# A minibinder against 6-pyruvoyltetrahydropterin synthase

The target was 6-pyruvoyltetrahydropterin synthase from Guillardia theta, possibly a single domain of it, and the binder was a 65-residue miniprotein. All structures and binding effects described here were computed, and none should be taken as an experimental finding.

Target sequence: MVAVNSPWLTLLVLPAMMRGFTEATAPALVSRTSAAVPSAHFSSSPMKNFATSMHLRGGGERYSLGLRDSIMIAHSFTGKEFGPAQNMHGATYTVDVEFHVESLAPRLNWVLDIGEGMTMLKKVLGEYNFKNLNELFPGENTTTEFMCKKIFEGLCVELKGKFKGSITVKLWESHSAWASYTNDIGADGC

Starting design: MIFYITKKNEKAFKEVMRILRENPDFTEEELEEILEENFGGDKDFKEEDFEDLTEFFFQTKEQQQ

Folding the sequences together gives this model.
């Protein structure tokens, strides 16, 4: 929303639509079956999609821990598709990292130590905080999707030998729009 | 939150980012001084711009605490 006649503050919040909203295409629409209760057809067999859509997943428990921090960066994008974002702009992104495991640590019953987790997250984010991403990633369009993966890769390095599970990195462009990257971290890292 | 920077002020904005990165314990008063020193000579940079940019950087610091 642009509300200020200042050459410095042309936009206080950049919603996802300012980034070329056309990239957020709706998924293919599944035709809704208007499932009218079948009329008095009492000879109907079981619903025919039971066998084909039914699948059994081995149900392990899933525990999760989320940590939140932020980064402030500056960057610009290349390409007419980015419109005003082709000009240098500063942005602060809320960063959520979720750690997913199938079991808690024996005796301690945690996913990981929150204090150590926060220290590690701050170390990873410190590579980007208050920096120009065009200098860190020359020739790249450093979208929130791109940065999610880079942050994940940094976490992989820091967690090598210390964590096995799934991690989701989420970057919030605004309170209403975010990007994410999810992948596994094995015992040998990424 | 996003803050667009004009071409004539890209260098000043980068310098402020460098200073804040190297001095992460900055106070709001120190931030205001840093911004005045780097942007104060620009007649198009108004008092409300200083206030908004101060809030932008200081709120970021508070979030990262």
């Amino acid at each position: 929303m642009v509300a200020v006649n200042s050459p410095w503050l042309t936009l206080l919040v950049l919603p996802a639509m300012m980034r070329g909203f056309t990239e957020a295409t709706a998924p293919a629409l599944v035709s809704r079956t208007s499932a009218a209760v079948p009329s008095a057809h009492f000879s109907s067999s079981p619903m025919k999609n039971f066998a084909t859509s039914m699948h059994l997943r081995g149900g392990g428990e899933r525990y999760s821990l989320g940590l939140r921090d932020s980064i402030m960066i500056a960057h610009s994008f290349t390409g007419k598709e980015f419109g005003p974002a082709q000009n240098m702009h500063g942005a602060t992104y809320t960063v959520d990292v979720e750690f997913h495991v199938e079991s808690l640590a024996p005796r301690l019953n945690w996913v990981l130590d929150i204090g150590e987790g926060m220290t590690m997250l701050k170390k990873v984010l410190g590579e980007y905080n208050f920096k120009n991403l065009n200098e860190l990633f020359p020739g790249e369009n450093t979208t929130t999707e791109f940065m999610c993966k880079k942050i994940f890769e940094g976490l992989c390095v820091e967690l090598k030998g210390k964590f096995k599970g799934s991690i989701t990195v989420k970057l919030w462009e605004s309170h209403s729009a975010w990007a994410s990257y999810t992948n596994d971290i094995g015992a040998d890292g990424c | 939150m996003i803050f667009y920077i004009t071409k004539k002020n890209e260098k000043a904005f980068k310098e402020v980012m460098r200073i804040l990165r190297e001095n992460p314990d900055f106070t709001e008063e120190e931030l205001e001084e840093i911004l005045e020193e780097n942007f104060g000579g620009d007649k198009d940079f108004k008092e409300e711009d200083f206030e908004d940019l101060t809030e932008f950087f200081f709120q970021t610091k508070e979030q990262q605490q």

The starting design laid its first strand along the target's Met88–Thr92 segment, with backbone hydrogen bonds from binder Met1, Phe3 and Ile5. Its first helix set Phe13 and Met17 against a hydrophobic patch around target Met72 and Ala74, extending to Met88 and Phe130. Its third helix approached target Met72 with Phe56, Phe57 and Thr60, and ended near target Ser70.

A script chose the mutations, making each mutant from the best design so far, against which it was then compared. Mutated positions always belong to the binder, and the residues they touch to the target.

## 1. Phe3Val

Phe3, in the binder's strand, rested against target Trp8 and Leu9 and shared a backbone hydrogen bond with Gly90. With valine there, predicted affinity rose, and the mutation was kept. Val3 preserved the backbone bond and touched Leu11 and Gly90 instead. Valine favors strand geometry, and its compact side chain may have fitted this spot more easily than an aromatic ring.

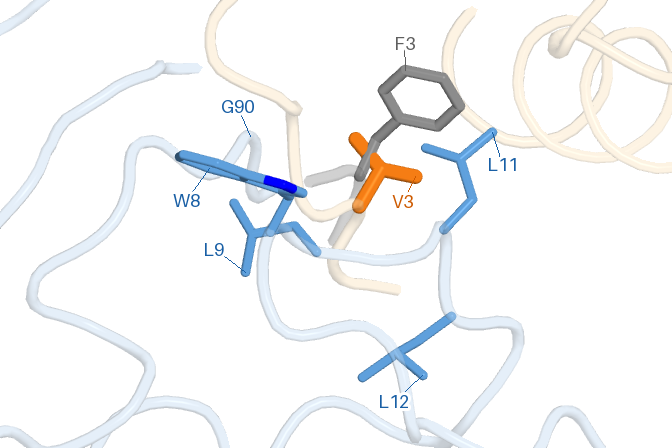
Phe3Val near target Trp8, Leu9, Leu11, Leu12 and Gly90, with the old side chain gray, the new one orange and target residues blue. Throughout, dashed lines are the polar contacts of just the one model drawn; the text follows the consensus of the predictions, so the two can differ.

## 2. Lys14Leu/Pro24Gln

Lys14, on the first helix, touched target Met88 and formed a salt bridge with Glu135, while the loop residue Pro24 had no lasting partner. The pair was predicted to be helpful and was carried forward. Leu14 gave up the salt bridge but lay against Met88 and Asn132, and Gln24 reached Phe130. Better coverage of hydrophobic surface plausibly outweighed the lost ion pair, although neither mutation was tested alone.

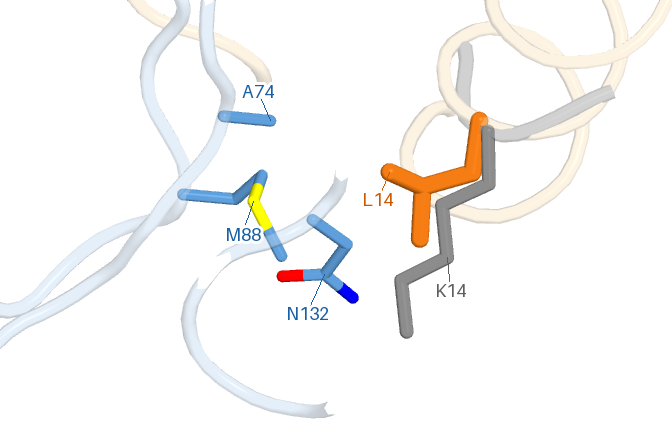
Lys14Leu with target Ala74, Met88 and Asn132, the old binder superimposed on the new pose.

## 3. Thr60Met

Thr60, on the third helix, touched target Met72, Thr92 and Phe130 and hydrogen-bonded to Thr92. Predicted affinity fell with methionine, so threonine stayed. Met60 reached additionally to Ser70 and Ile71 but lost the hydrogen bond. The binder shifted, and its Arg21 exchanged backbone partners and came near the like charge of target Lys131. The longer side chain probably could not fit without displacing its surroundings.

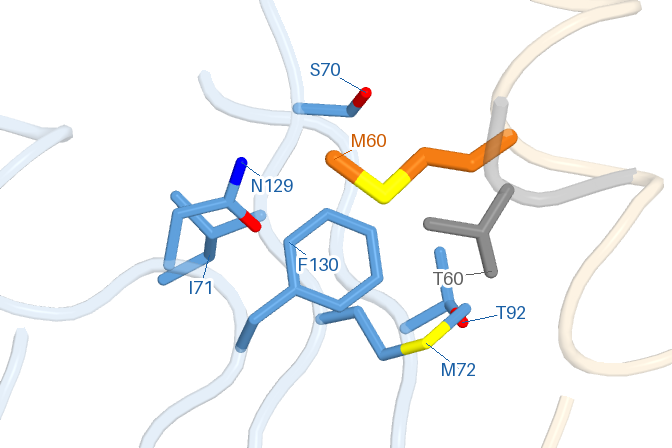
Thr60Met among target Ser70, Ile71, Met72, Thr92 and Phe130, the old binder overlaid on the new pose.

## 4. Glu28Arg/Phe56Leu/Gln63Leu/Gln64Arg

Glu28, on the second helix, lay outside the interface. On the third helix, Phe56 covered target Met72, Gly90 and Ala91, Gln63 grazed Ser70 and Thr92, and Gln64 hydrogen-bonded to Ser70 and Asn129. Together the four mutations raised predicted affinity, and this mutant became the best design so far.

Arg64 formed a salt bridge with Asp69 and retained a bond to the Ser70 backbone, despite lying near the positive Lys122. Leu63 settled against Ser70, Leu56 kept its predecessor's neighbors and added a backbone hydrogen bond to Thr92, and Arg28 remained out of contact. Elsewhere, binder Met1 gained a backbone bond to target Glu173, binder Tyr4 reached Ala85, and binder Thr60 lost its bond to Thr92. The salt bridge and improved backbone pairing were plausible causes, but no single mutation could be credited.

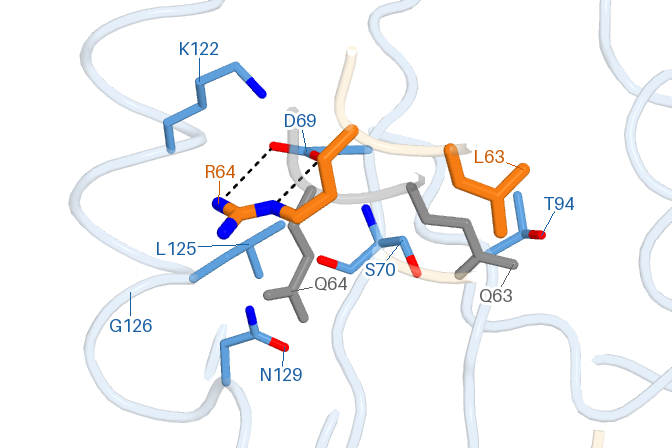
Gln64Arg and Gln63Leu near target Asp69, Ser70, Lys122 and Asn129, the old binder superimposed on the new pose.

## 5. Gln59His/Thr60Tyr

Gln59 touched target Thr92, and Thr60 now hydrogen-bonded to Ser70 while contacting Met72 and Phe130. Predicted affinity fell sharply, and both mutations were discarded. His59 still met Thr92, and Tyr60 spread over Ser70, Ile71, Met72 and Phe130 and bonded to Asn129. However, binder Tyr4, Phe13 and Phe26 lost touch with target Ala85, Met88 and Phe130, respectively. The large ring may have gained local contact at the expense of the overall fit.

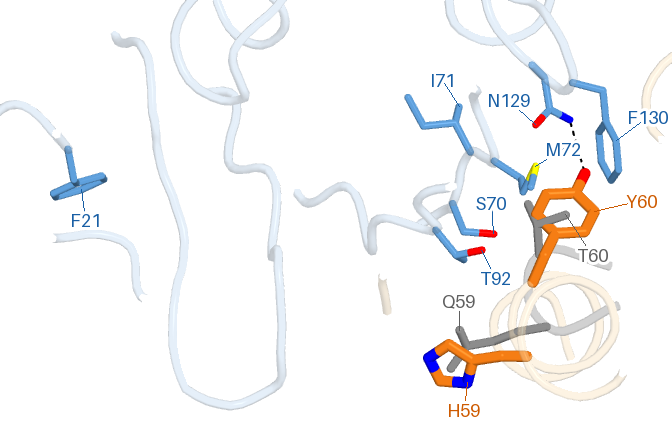
Thr60Tyr and Gln59His with target Ser70, Ile71, Met72, Thr92, Asn129 and Phe130.

## 6. Glu55Ala/Thr60Tyr

Here the replacement of Thr60, beside target Ser70, Met72 and Phe130, was paired with a mutation at Glu55, which had no steady partner. The combination was predicted to be very harmful and was dropped. Ala55 touched nothing consistently, and Tyr60 again reached Ile71 and Asn129. The binder moved, and its Tyr4, Phe13 and Phe26 lost the same contacts as before, casting suspicion on the shared tyrosine.

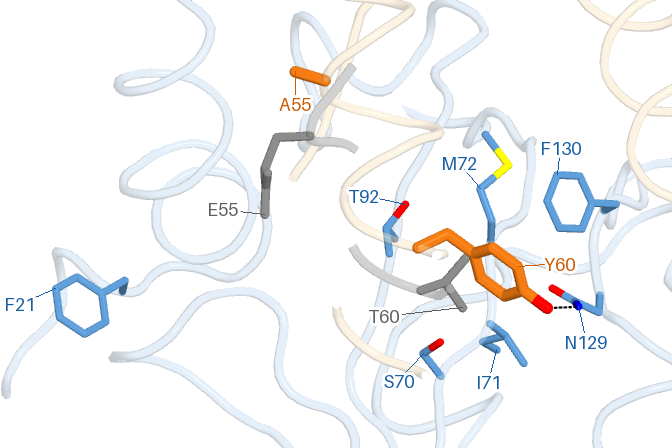
Thr60Tyr and Glu55Ala with target Ser70, Met72, Asn129 and Phe130.

## 7. Asp52Asn/Thr60Tyr

Asp52 sat on the third helix without a stable target contact, whereas Thr60 bridged target Ser70, Met72 and Phe130. This mutant lowered predicted affinity and was not kept. Asn52 found no partner, and Tyr60 bonded to Asn129 and, through its own backbone, to Ser70. Binder Phe13 left target Met88 and binder Arg64 lay less closely against Ser70, consistent with crowding at position 60.

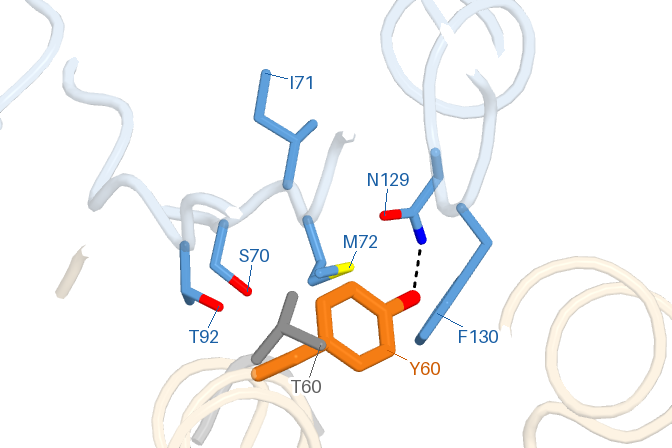
Thr60Tyr beside target Ser70, Ile71, Met72, Asn129 and Phe130.

## 8. Thr60Tyr

Thr60, with its hydrogen bond to target Ser70 and contacts with Met72 and Phe130, was next replaced on its own. Tyrosine was predicted to be harmful, and threonine was retained. Tyr60 again made a wider footprint, but binder Tyr4, Phe13 and Arg64 lost close contact with target Ala85, Met88 and Asp69, respectively. Since methionine had also lowered predicted affinity, size seemed the likeliest problem: a residue can touch more of the target while seating the whole binder less well.

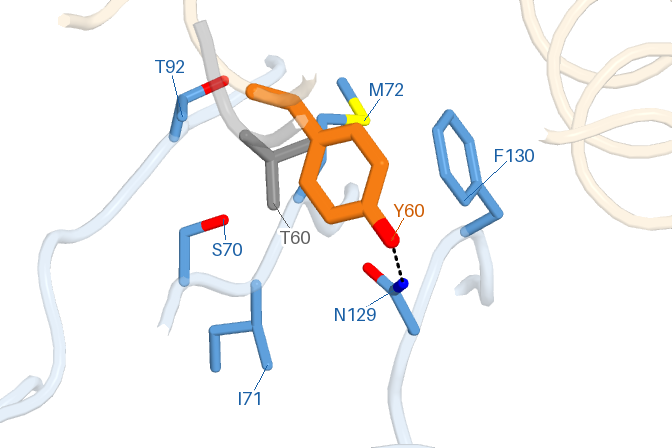
Thr60Tyr with target Ser70, Met72, Thr92, Asn129 and Phe130.

## 9. Leu14Gln/Arg21Gln/Lys46Ile/Asp52Glu

Leu14 lay against target Met88 and Asn132, and Arg21 touched Phe130 and Lys131 while bonding to the Phe130 backbone. Lys46, in a loop, touched Val4, and Asp52 had no partner. A large fall in predicted affinity followed, and the set was rejected. Gln21 preserved the arginine's contacts, but Gln14 only brushed the surface and neither Ile46 nor Glu52 engaged it. The binder shifted and lost the bond between its Met1 and target Glu173. Weaker hydrophobic contact at position 14 was one possible cause among several.

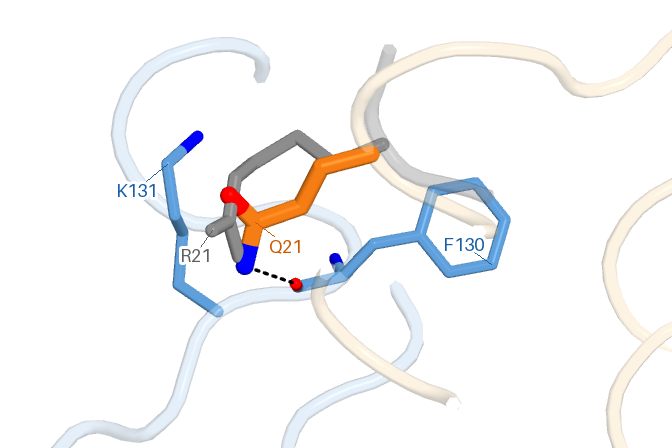
Arg21Gln with target Phe130 and Lys131, the old binder overlaid on the new pose.

## 10. Glu10Met/Glu55Arg

Glu10, on the first helix, leaned on target Met88, while Glu55 was clear of the target. These mutations were predicted to be strongly harmful, and neither was retained. Met10 still touched Met88 and Arg55 remained unengaged, so the local contacts offered little explanation. Farther away, binder Met1, Tyr4 and Phe13 lost their links to target Glu173, Ala85 and Met88.

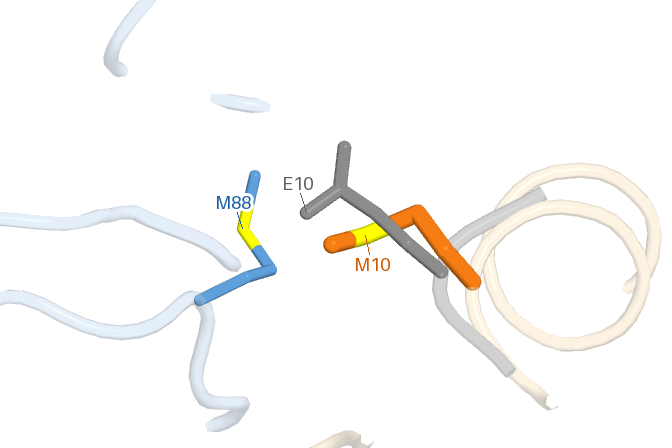
Glu10Met next to target Met88.

## 11. Asp42Tyr/Thr60Tyr

Asp42 occupied a loop outside the interface, and Thr60 sat against target Ser70, Met72 and Phe130. With tyrosine at both positions, predicted affinity fell steeply, and the mutant was set aside. Tyr60 made its familiar contacts, including the bond to Asn129, and Tyr42 made none. The fall exceeded that for Thr60Tyr alone, suggesting an added cost at position 42 that the contacts did not explain.

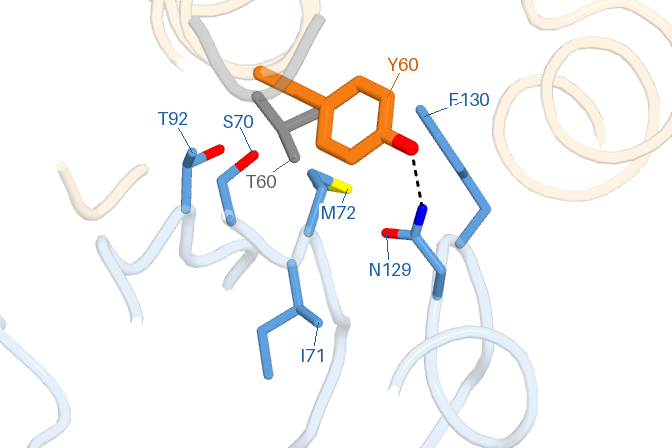
Thr60Tyr among target Ser70, Ile71, Met72, Asn129 and Phe130.

## 12. Glu55Ala/Gln59His

Of these two third-helix residues, only Gln59 steadily touched the target, at Thr92. The pair was predicted to be harmful and went no further. His59 kept that contact and Ala55 added none, but the binder changed position, separating its Thr60 from target Met72 and its Arg64 from Ser70. Each mutation had earlier accompanied Thr60Tyr with a larger predicted loss than tyrosine alone, so both may have unsettled this helix.

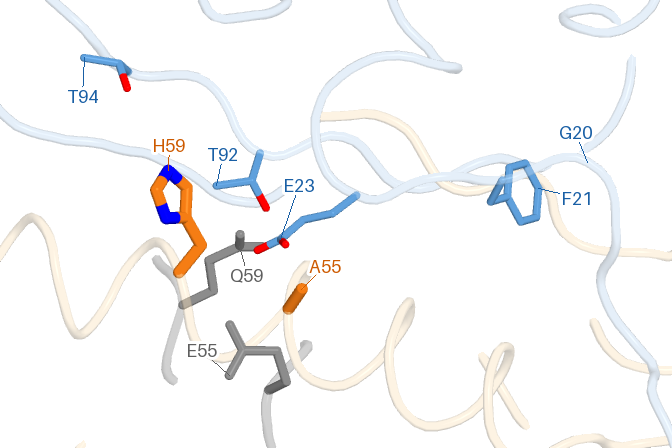
Gln59His and Glu55Ala with target Gly20, Phe21, Glu23, Thr92 and Thr94.

## 13. Met1Asn/Val3Ser/Thr6Met/Leu56Gln

Met1 and Val3 paired through their backbones with target Thr92, Glu173 and Gly90. Thr6 touched Trp8, and Leu56 covered Met72, Gly90 and Ala91. Predicted affinity fell greatly, and all four mutations were abandoned. The binder was repositioned, with Asn1 and Gln56 moving to the target's Met17, Ser3 scarcely reaching His89 and Gly90, and Met6 meeting Ala74, Met88 and His89. The backbone pairing at positions 1 and 3 was gone. Polar replacements for three hydrophobic residues probably undermined both the strand and the helix beside it.

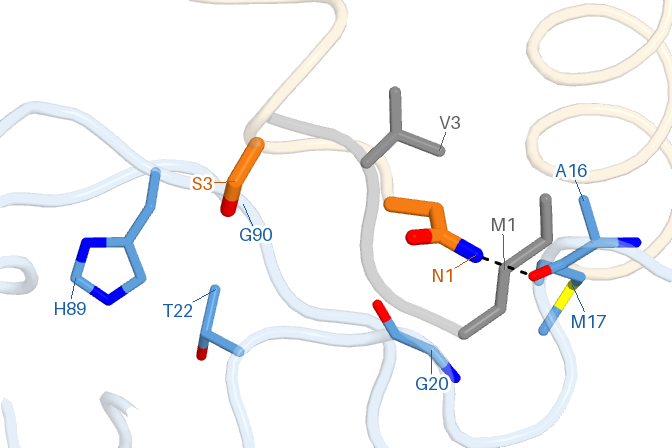
Val3Ser and Met1Asn near target Ala16, Met17, His89 and Gly90, the old binder superimposed on the new pose.

## 14. Tyr4Ile/Phe45Ile/Glu62Val/Arg64Asp

Tyr4 rested on target Pro84, Ala85 and His89, Phe45 touched Leu9, and Glu62 had no partner. Arg64 held the salt bridge to Asp69 and bonds to Ser70 and Lys122. The mutant had lower predicted affinity and was discarded. Ile4 touched Leu12 and His89 but no longer Pro84 or Ala85, Ile45 moved to Trp8, and Val62 stayed free. Asp64 faced the like charge of Asp69 without the arginine's bonds. That repulsion and the loss of the ring at position 4 were both reasonable explanations.

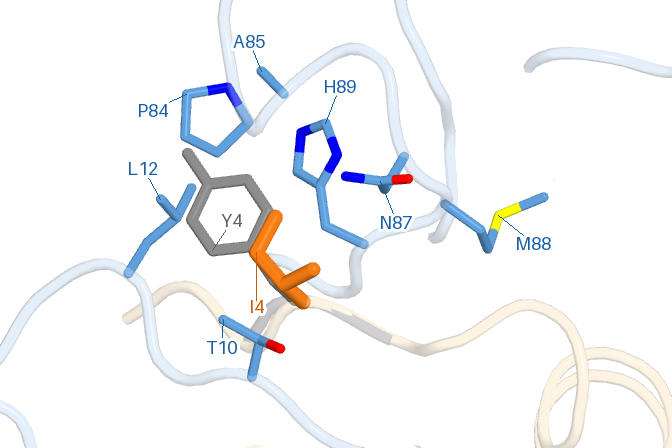
Tyr4Ile with target Leu12, Pro84, Ala85 and His89.

## 15. Asp52Asn

Asp52, which had no persistent target contact, was changed alone to its neutral amide. The mutation was predicted to be harmless, leaving affinity about the same, and was not adopted. Asn52 also stayed off the target, so the charge here seemed unimportant. This supported tyrosine as the cause of the predicted loss in Asp52Asn/Thr60Tyr.

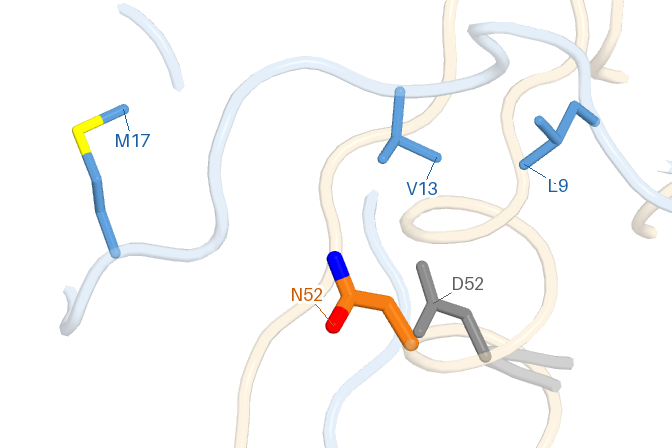
Asp52Asn with target Leu9, Val13 and Met17.

## 16. Ile5Leu/Leu14Tyr

Ile5 touched target Trp8 and Met88 and shared a backbone bond with Met88, which Leu14 also contacted, along with Asn132. The pair was predicted to be highly harmful and was rejected. Leu5 kept the backbone bond but lost Trp8, Tyr14 lost Asn132, and binder Phe13 parted from target Ala74 and Met88. The surface around Met88 apparently depended on side-chain shape as well as hydrophobicity, though the two mutations could not be separated.

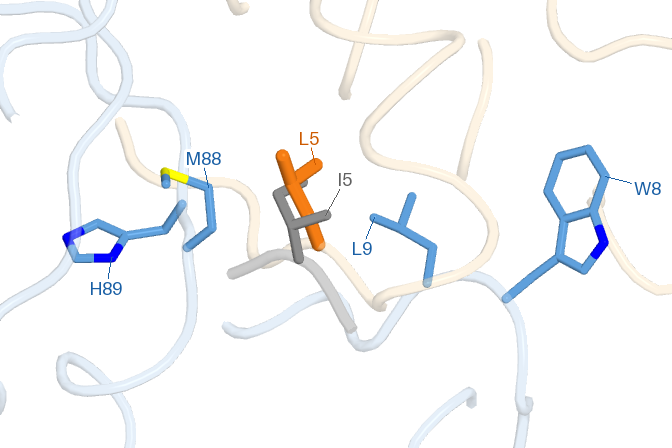
Ile5Leu with target Trp8, Leu9, Met88 and His89.

## 17. Phe39Met/Thr60Tyr

Phe39, on the second helix, made no steady target contact, while Thr60 met target Ser70, Met72 and Phe130. Predicted affinity fell, and the best design so far stood. Met39 stayed outside the interface and Tyr60 again bonded to Asn129. The binder shifted, drawing its Phe13 away from target Met72 and Ala74. The bulk at position 60 was probably enough to account for the result.

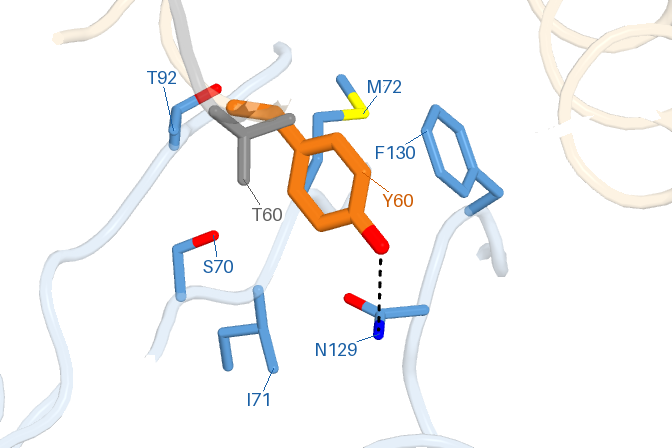
Thr60Tyr with target Ser70, Met72, Asn129 and Phe130, the old binder overlaid on the new pose.

## 18. Val3Ile/Leu20Trp

Val3 paired with the backbone of target Gly90, and Leu20, on the first helix, touched Phe130. Enlarging both brought a steep fall in predicted affinity, and neither mutation was kept. Ile3 and Trp20 held the same partners and gained none, while binder Met1, Tyr4 and Phe13 lost target Glu173, Ala85 and Met88. Extra bulk at one or both sites may have loosened the wider interface.

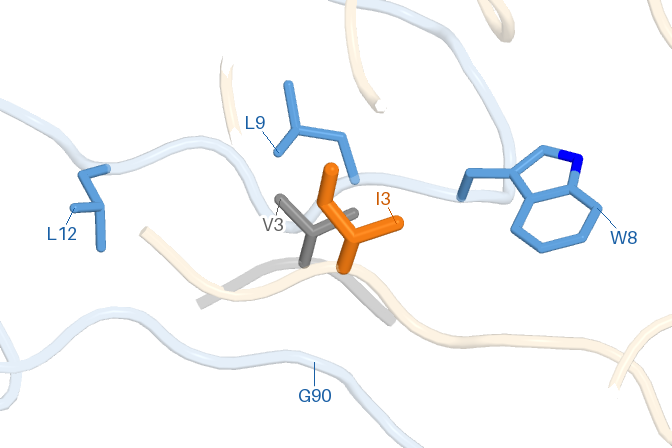
Val3Ile with target Trp8, Leu9, Leu12 and Gly90.

## The final design and what the target favored

The best design overall was the fourth mutant, carrying Phe3Val/Lys14Leu/Pro24Gln/Glu28Arg/Phe56Leu/Gln63Leu/Gln64Arg. Its predicted affinity was far above that of the starting design, and its interface was modelled with confidence.

Final design: MIVYITKKNEKAFLEVMRILRENQDFTREELEEILEENFGGDKDFKEEDFEDLTELFFQTKELRQ

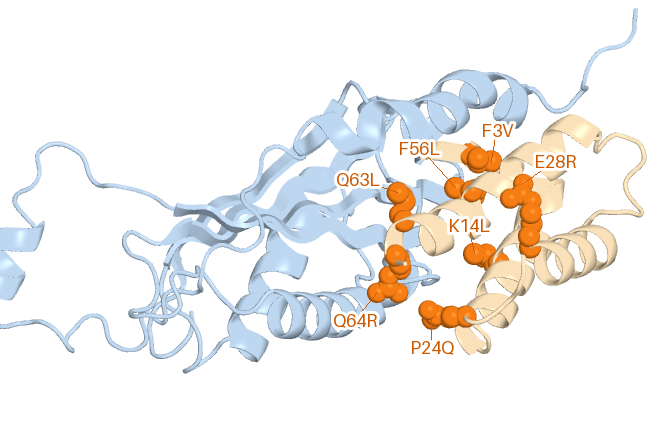
The final complex, with the target pale blue, the binder pale orange and side chains that differ from the start as orange spheres.

The predictions favored a binder strand paired through positions 1, 3 and 5 with target Thr92, Glu173, Gly90 and Met88. Valine was preferred to phenylalanine at position 3, and the best design kept Tyr4 against target Pro84, Ala85 and His89. Hydrophobic binder residues Phe13, Leu14, Met17, Leu20, Leu56 and Phe57 covered the patch formed by target Met72, Ala74, Met88 and Phe130. At its edge, the predictions favored small, polar threonine at binder position 60 and, on evidence from combined mutations, arginine at 64 opposite target Asp69.

The clearest thing to avoid was a large side chain at binder position 60. Combined mutations also argued against polar residues at 1, 3, 14 and 56, bulky aromatics at 14 and 20, and a negative charge at 64. Across these predictions, preserving the strand pairing and the seating of binder Phe13 appeared to matter more than extending the reach of any one side chain.